User: The target is the RNA polymerase sigma factor FliA from Morganella morganii: MTEEHQQENPLQQLLEGNLRQRVMDAIEALPEREKLVLTLYYQEELNLKEIGAVLEVGESRVSQLHSQAIKRLRTKLGKL

The starting antibody Fv, numbered sequentially along each chain (H: heavy, L: light; target residues unprefixed), is: VH: QVQLQQPGAELVKPGASVKLSCKASGYDVRLSSIHWVKQRPGRGLEWIGRIIPTARVTAYNEKFKSKATLTVDKPSSTAYMALSSLTSADSAVYYCARGILPLRGRIDYWGQGTTLTVSS VL: QAVVTQESALTTSPGETVTLTCRSSTGAVTEGYGVNWVQEKPDHLFTGLIGGTSNRFPGVPARFSGSLIGDKAALTITGGQTEDEAIYFCALRHRPTYVFGGGTKLTVL

This is the structural model for those sequences.
Amino acid sequence: MTEEHQQENPLQQLLEGNLRQRVMDAIEALPEREKLVLTLYYQEELNLKEIGAVLEVGESRVSQLHSQAIKRLRTKLGKL
Amino acid sequence: QVQLQQPGAELVKPGASVKLSCKASGYDVRLSSIHWVKQRPGRGLEWIGRIIPTARVTAYNEKFKSKATLTVDKPSSTAYMALSSLTSADSAVYYCARGILPLRGRIDYWGQGTTLTVSS
Amino acid sequence: QAVVTQESALTTSPGETVTLTCRSSTGAVTEGYGVNWVQEKPDHLFTGLIGGTSNRFPGVPARFSGSLIGDKAALTITGGQTEDEAIYFCALRHRPTYVFGGGTKLTVL
Repeated sequence: MTEEHQQENPLQQLLEGNLRQRVMDAIEALPEREKLVLTLYYQEELNLKEIGAVLEVGESRVSQLHSQAIKRLRTKLGKL
Repeated sequence: QVQLQQPGAELVKPGASVKLSCKASGYDVRLSSIHWVKQRPGRGLEWIGRIIPTARVTAYNEKFKSKATLTVDKPSSTAYMALSSLTSADSAVYYCARGILPLRGRIDYWGQGTTLTVSS
Repeated sequence: QAVVTQESALTTSPGETVTLTCRSSTGAVTEGYGVNWVQEKPDHLFTGLIGGTSNRFPGVPARFSGSLIGDKAALTITGGQTEDEAIYFCALRHRPTYVFGGGTKLTVL
């Protein structure tokens, strides 16, 4: 089962040093918790449990925030 | 006022260990990190590692993984770096610095540094 | 193992514009590197200037700006002052870690 890993790979590529200003602006425009989840997961390499400890929420809520963040980025960046 | 308070100097013998402190005050530590940096004369700066206090999550420069251990005491808002098996190569000024966690990694406030002398 | 390279020394004059650069051995410096610029003055006085490639920290004079130019990160001092004489380090994120450059000594004559 690799569904979680497959959803993470597209954003990981964006954050691995190929980030364009437009993508950075879109991430900065995200709701605070969604922005934090992306930063902690992809830039600081925390797992969902550790992110939950930082945000003071459960692991399942972190997963929801991550999914919401990815969906919002795709919309903001004009992806079909 | 953001402050990162470090002792000015430490004198230790080769082979010993030392625990350097960094007391943070004047800000909310929950969305921050503490970075540790080594400076030797003529050798620039070396990033050692960082700790995220709320989750006690560490990241290290591979060069320092067997040398340095980062911890935090949350009640006192004090971060620590333990250095083991000290040699003259560990003589340096060691800084702690605040990182801001949201996007793009920002290291803004620096402590005044601790001068560590490892002397036989 | 990334090596971050900066000019070892640069000289400028009051009122002139000078640009310091920061290059990575692993390739072009992009927005994802989260470039930080730090100033060191005597005695071991370190001040963060810029994080996230171009974001000036509060209280940093507007003459300091950060950008990407070609394959490098750049710190530009527009209208340099005598007090800007210092050593300037860049740091690149190789997530979750950082690598510092060797530092540029800026002399203002």

All structures and binding effects here are computed predictions, not measurements.

In the first trial, is H:A55F/L:T30V an upgrade over the starting design?

Expert: No, it's predicted to be a large downgrade. H:Ala55 in CDR-H2 rests against Glu50, while L:Thr30 in CDR-L1 has no lasting contact. The variant cannot be placed reliably, so crowding by phenylalanine is only a guess.

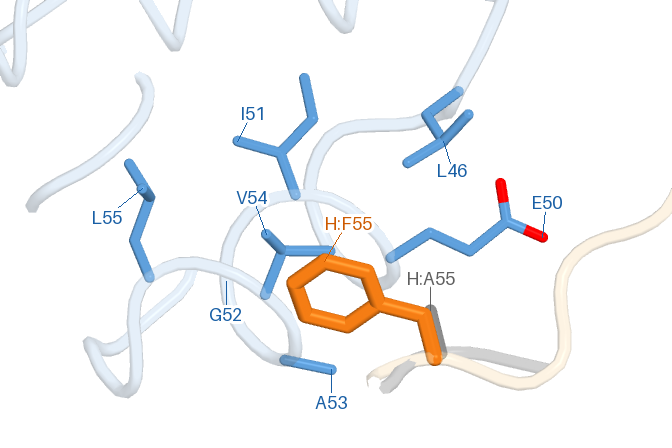
H:A55F overlaid on the earlier pose near Glu50 and Val54, with the old side chain gray, the new orange and target residues blue. Only one of the repeated predictions is pictured each time, with dashes for its possible hydrogen bonds; the description keeps to bonds found in a majority of the models.

User: Is binding enhanced by L:E31L/L:G32N?

Expert: No, predicted binding is essentially unaltered. In CDR-L1, position 31 gives up faint contacts with Arg20, Gln21 and Met24, while L:Asn32 settles against Met24.

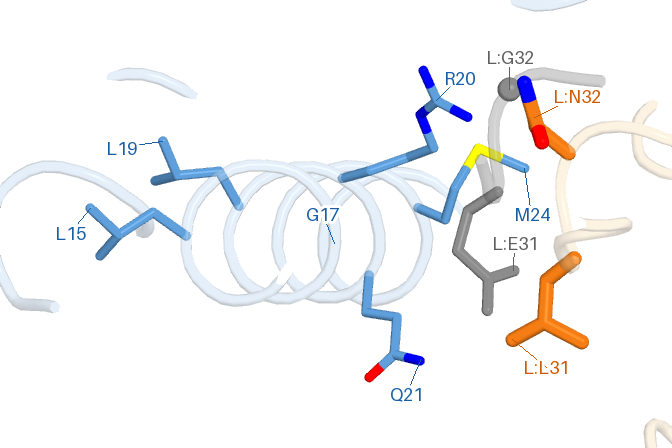
L:E31L/L:G32N near Arg20, Gln21 and Met24.

User: Is H:T54S/L:R95K a tighter or looser binder?

Expert: Looser, by prediction. H:Thr54 touches Val54. L:Arg95 in CDR-L3 lies along Tyr42 and Gln43, hydrogen-bonds to the Tyr42 backbone and salt-bridges Glu45. Both substitutions are conservative, but no dependable pose emerges to show which matters.

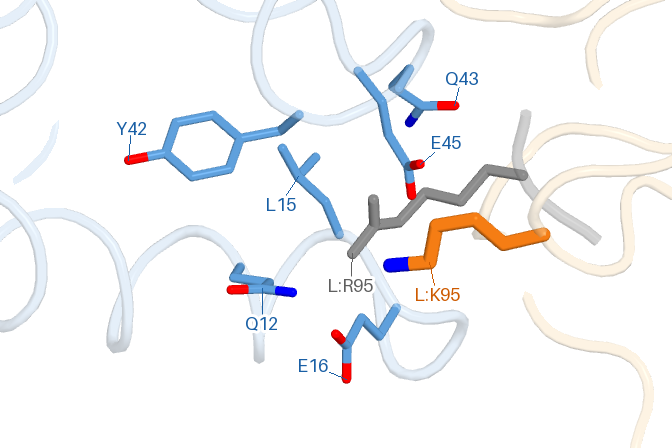
L:R95K overlaid on the earlier pose near Tyr42, Gln43 and Glu45.

User: Is H:L31E/L:R95S an upgrade?

Expert: No, it's a predicted downgrade. The antibody docks differently: H:31 in CDR-H1 leaves Leu36 for Met24 and a salt bridge with Arg20, while L:Ser95 keeps none of arginine's contacts.

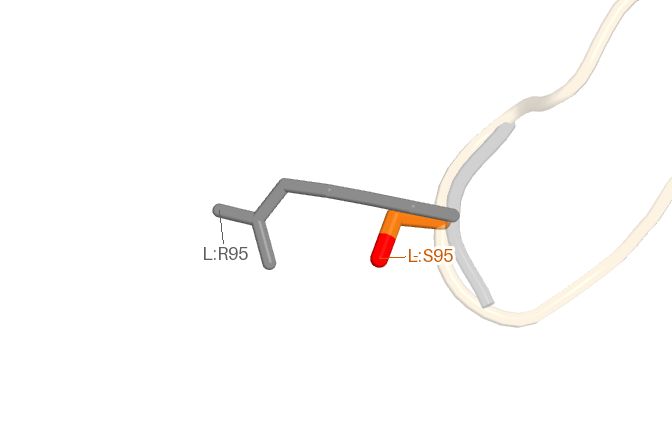
L:R95S with the old binder overlaid on the new pose, and no target residue close enough to draw.

User: Does H:R50K/L:T30I enhance binding?

Expert: No, predicted binding is diminished. H:Arg50 in CDR-H2 holds Glu44 through a salt bridge and a backbone hydrogen bond. Lysine keeps the charge but may not manage both, though the pose is uncertain and L:30 changes too.

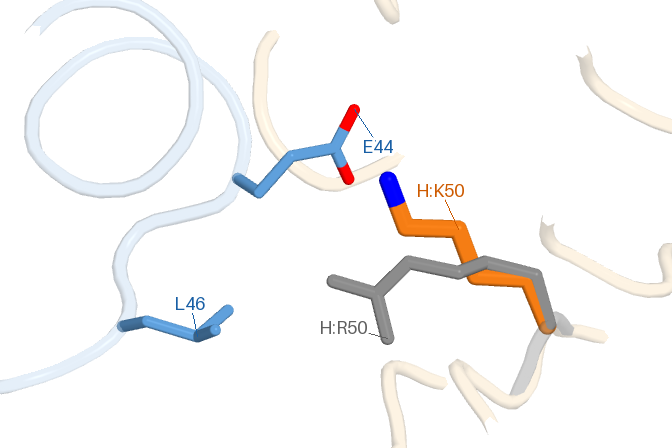
H:R50K overlaid on the earlier pose near Glu44 and Leu46.

User: Is L:G32S/L:R93Y tighter or looser?

Expert: It's predicted to be looser. L:Gly32 only grazes Leu15 and Gln43, whereas L:Arg93 in CDR-L3 hydrogen-bonds to Gln43. Disrupting that bond could be the cost, but there is no trustworthy pose to check.

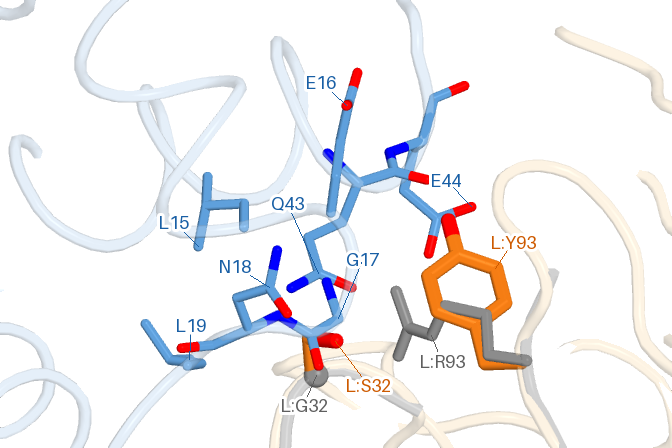
L:G32S/L:R93Y overlaid on the earlier pose near Leu15 and Gln43.

User: Is H:R50P/L:T30I an upgrade?

Expert: No, it's a large predicted downgrade, with no settled pose. The lysine variant also carries L:T30I, so proline accounts for the further drop. It offers Glu44 neither charge nor a hydrogen-bond donor, and may distort the antibody backbone.

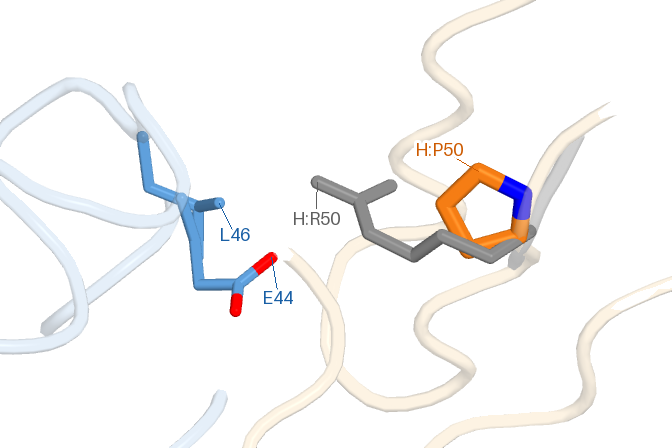
H:R50P overlaid on the earlier pose near Glu44 and Leu46.

User: Is binding enhanced by H:R106H/L:R95L?

Expert: No, it's diminished in the prediction. H:Arg106 in CDR-H3 merely brushes Glu28, and leucine cannot reproduce L:Arg95's polar bonds to Tyr42 and Glu45. With the placement unresolved, neither substitution can be singled out.

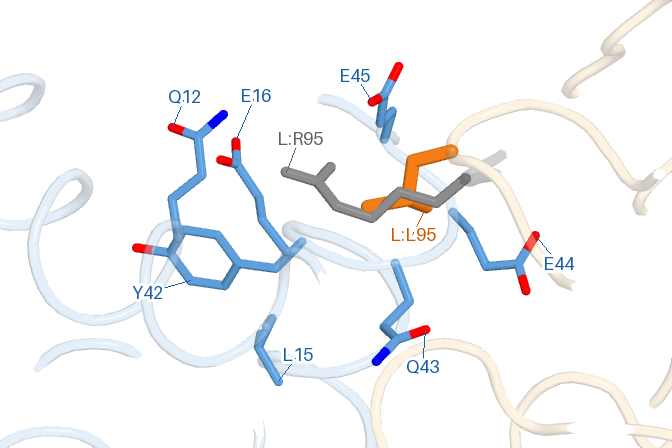
L:R95L overlaid on the earlier pose near Tyr42, Gln43 and Glu45.

User: Is H:V57A/L:R95G tighter or looser?

Expert: Tighter, by prediction, and it becomes the current lead. H:Ala57 in CDR-H2 keeps valine's contacts with Leu46 and Glu50. L:Gly95 only skims Gln43 and Glu45, and CDR-H3 loses contacts from H:Leu103 to Ile27 and H:Arg104 to Met24. The contacts don't explain the gain, but L:Arg95 is evidently dispensable here.

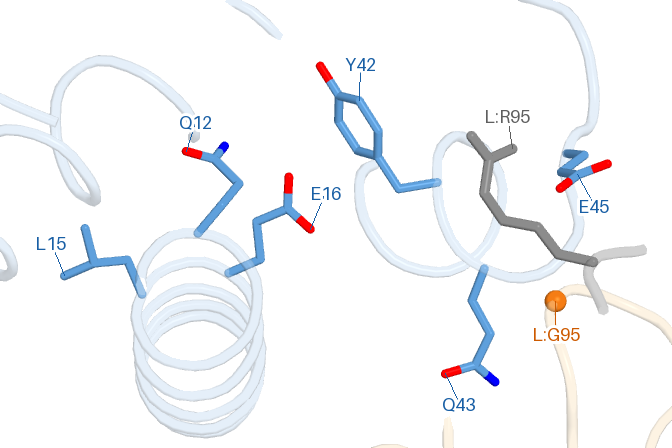
L:R95G near Tyr42, Gln43 and Glu45.

User: Is H:T54A/L:G32V an upgrade over the current lead?

Expert: Yes, it's a predicted upgrade, and both substitutions carry forward. H:Ala54 still touches Val54. Where glycine just grazed Met24, L:Val32 sits against Leu15 and Arg20, and its backbone hydrogen-bonds to Gln43. H:Leu103 regains Ile27 and a backbone bond to Thr39, and H:Arg104 regains Met24. Added nonpolar surface at L:32 plausibly helps, though its effect isn't isolated.

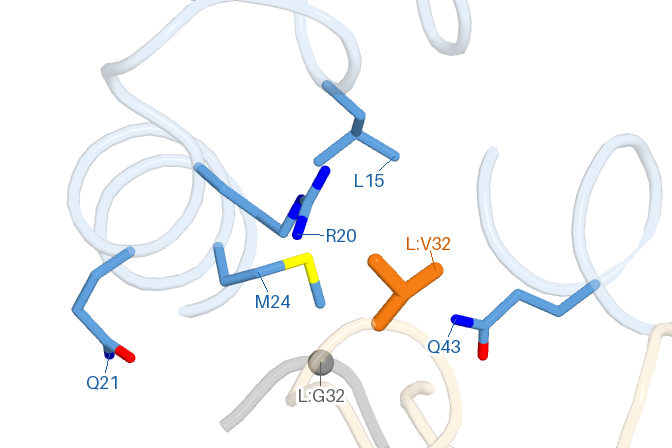
L:G32V near Leu15, Arg20 and Gln43.

User: Does H:R30E/H:L103Q enhance binding?

Expert: No, predicted binding is greatly diminished. Reversing the charge at H:30 in CDR-H1 removes a salt bridge with Glu56. H:Gln103 loses leucine's hold on Met24, Ile27, Glu28 and Thr39, perhaps because an amide suits that partly hydrophobic patch poorly. Contacts with Gln43 elsewhere disappear too.

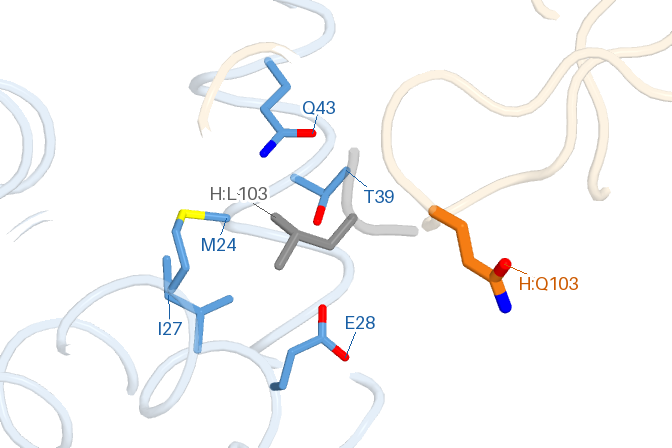
H:L103Q near Met24, Ile27, Glu28 and Thr39.

User: Is L:E31D/L:Y33N tighter or looser than the current lead?

Expert: Neither; predicted affinity roughly matches it. L:Asp31 gains a hydrogen bond to Gln21, while L:Asn33 loses tyrosine's contact with Gln43. H:Arg104 gains a salt bridge with Asp25, but the backbone bonds from H:Leu103 and L:Val32 go. The exchanges seem to cancel.

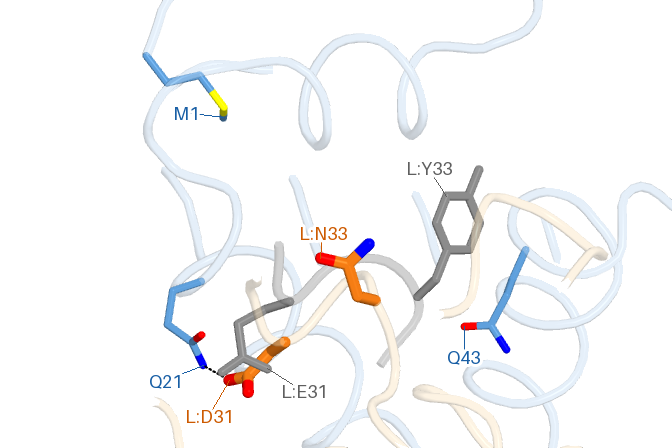
L:E31D/L:Y33N near Gln21 and Gln43.

User: Is H:I52N/H:L103N an upgrade?

Expert: No, it's predicted to be a large downgrade. The pose shifts, and both asparagines hydrogen-bond to Gln43 and Glu44. H:52 in CDR-H2 leaves Leu46, and H:103 leaves Met24, Ile27 and Glu28. The new polar bonds apparently cannot replace the nonpolar packing.

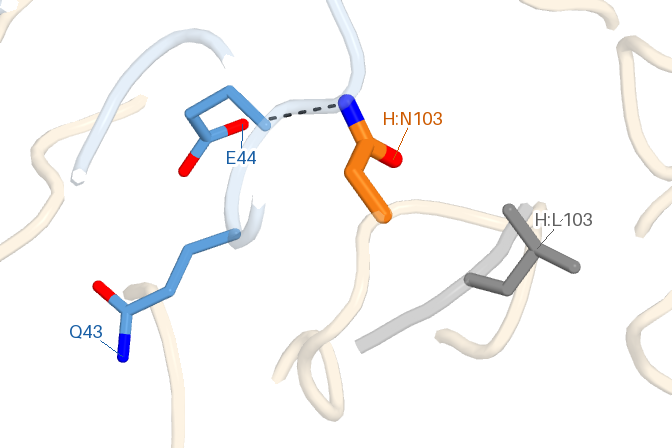
H:L103N near Gln43 and Glu44, with the old binder overlaid on the new pose.

User: Is binding enhanced by H:P102D/H:L103F/L:G95K?

Expert: Yes, predicted binding is enhanced, making this the current lead. H:Phe103 keeps Met24, Ile27 and Thr39, extends to Leu15, Leu38, Tyr42 and Gln43, and adds a backbone bond to Gln43. The ring probably fills this hydrophobic pocket better than leucine. H:Asp102 largely abandons proline's contacts with Lys35, Leu36 and Thr39, while L:Lys95 restores packing against Tyr42 and Gln43 and the bond to Tyr42's backbone. Credit cannot be divided among the substitutions.

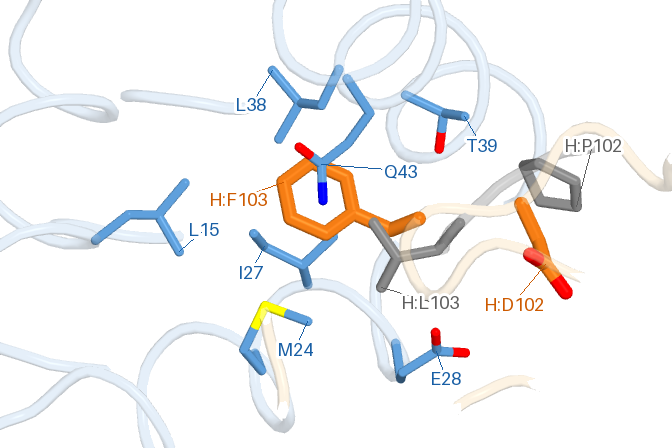
H:P102D/H:L103F near Leu15, Met24, Ile27, Leu38 and Thr39.

User: Is H:L101I/L:T30I tighter or looser?

Expert: Neither; predicted affinity is about the same. H:Ile101 in CDR-H3 keeps Leu40 but loses Glu44, and L:Ile30 touches Arg20 as threonine now does. Its tolerance here suggests that H:50 drives the earlier losses involving L:T30I.

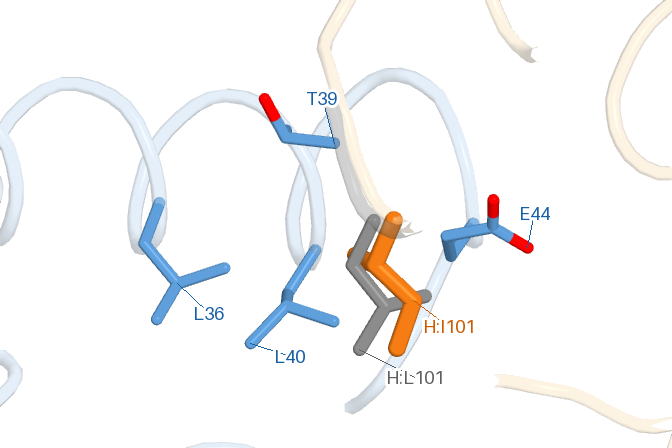
H:L101I near Leu40 and Glu44.

User: Is H:R50Y/H:L101R/H:F103Y an upgrade?

Expert: No, it's a large predicted downgrade, without a credible pose. It removes the arginine that pairs with Glu44, puts a charge where leucine meets Leu40, and adds a hydroxyl to the ring in the pocket. Any of these could contribute.

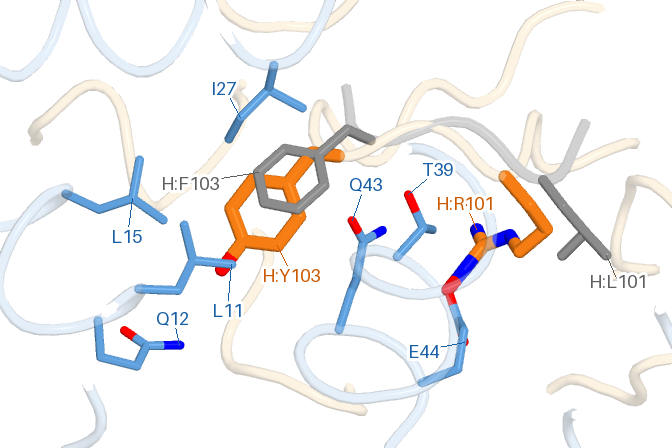
H:L101R/H:F103Y near Leu15, Ile27, Thr39 and Glu44.

User: Which design is best overall, and what does this target want?

Expert: The best carries H:T54A/H:V57A/H:P102D/H:L103F/L:G32V/L:R95K. It is predicted to bind far better than the start, with a confidently modelled interface.

Its sequence is: VH: QVQLQQPGAELVKPGASVKLSCKASGYDVRLSSIHWVKQRPGRGLEWIGRIIPAARATAYNEKFKSKATLTVDKPSSTAYMALSSLTSADSAVYYCARGILDFRGRIDYWGQGTTLTVSS VL: QAVVTQESALTTSPGETVTLTCRSSTGAVTEVYGVNWVQEKPDHLFTGLIGGTSNRFPGVPARFSGSLIGDKAALTITGGQTEDEAIYFCALRHKPTYVFGGGTKLTVL

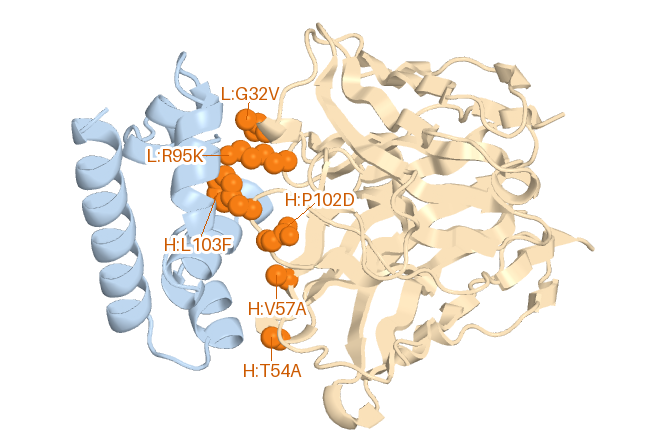
The final complex, with the target pale blue, the binder pale orange and side chains changed from the start as orange spheres.

The predictions favor a large hydrophobic side chain at H:103, with phenylalanine reaching among Leu15, Met24, Ile27, Leu38 and Tyr42. Around it, they favor aliphatic residues at H:52 against Leu46, H:101 against Leu40 and L:32 against Arg20, with small ones at H:54, H:55 and H:57.

They also favor arginines facing the target's acids: H:50 at Glu44, H:30 at Glu56, and H:104 at Asp25 and Glu28. L:Arg93 and L:Lys95 cover Gln43 and Tyr42, although L:95 depends on context, with lysine appearing in both a loss and a gain. L:31 seems tolerant.

The predictions argue against replacing H:Arg50, reversing the charge at H:30, adding bulk at H:55, or putting polar side chains at H:52 and H:103. Because substitutions always come in combination, these single-position preferences remain inferences.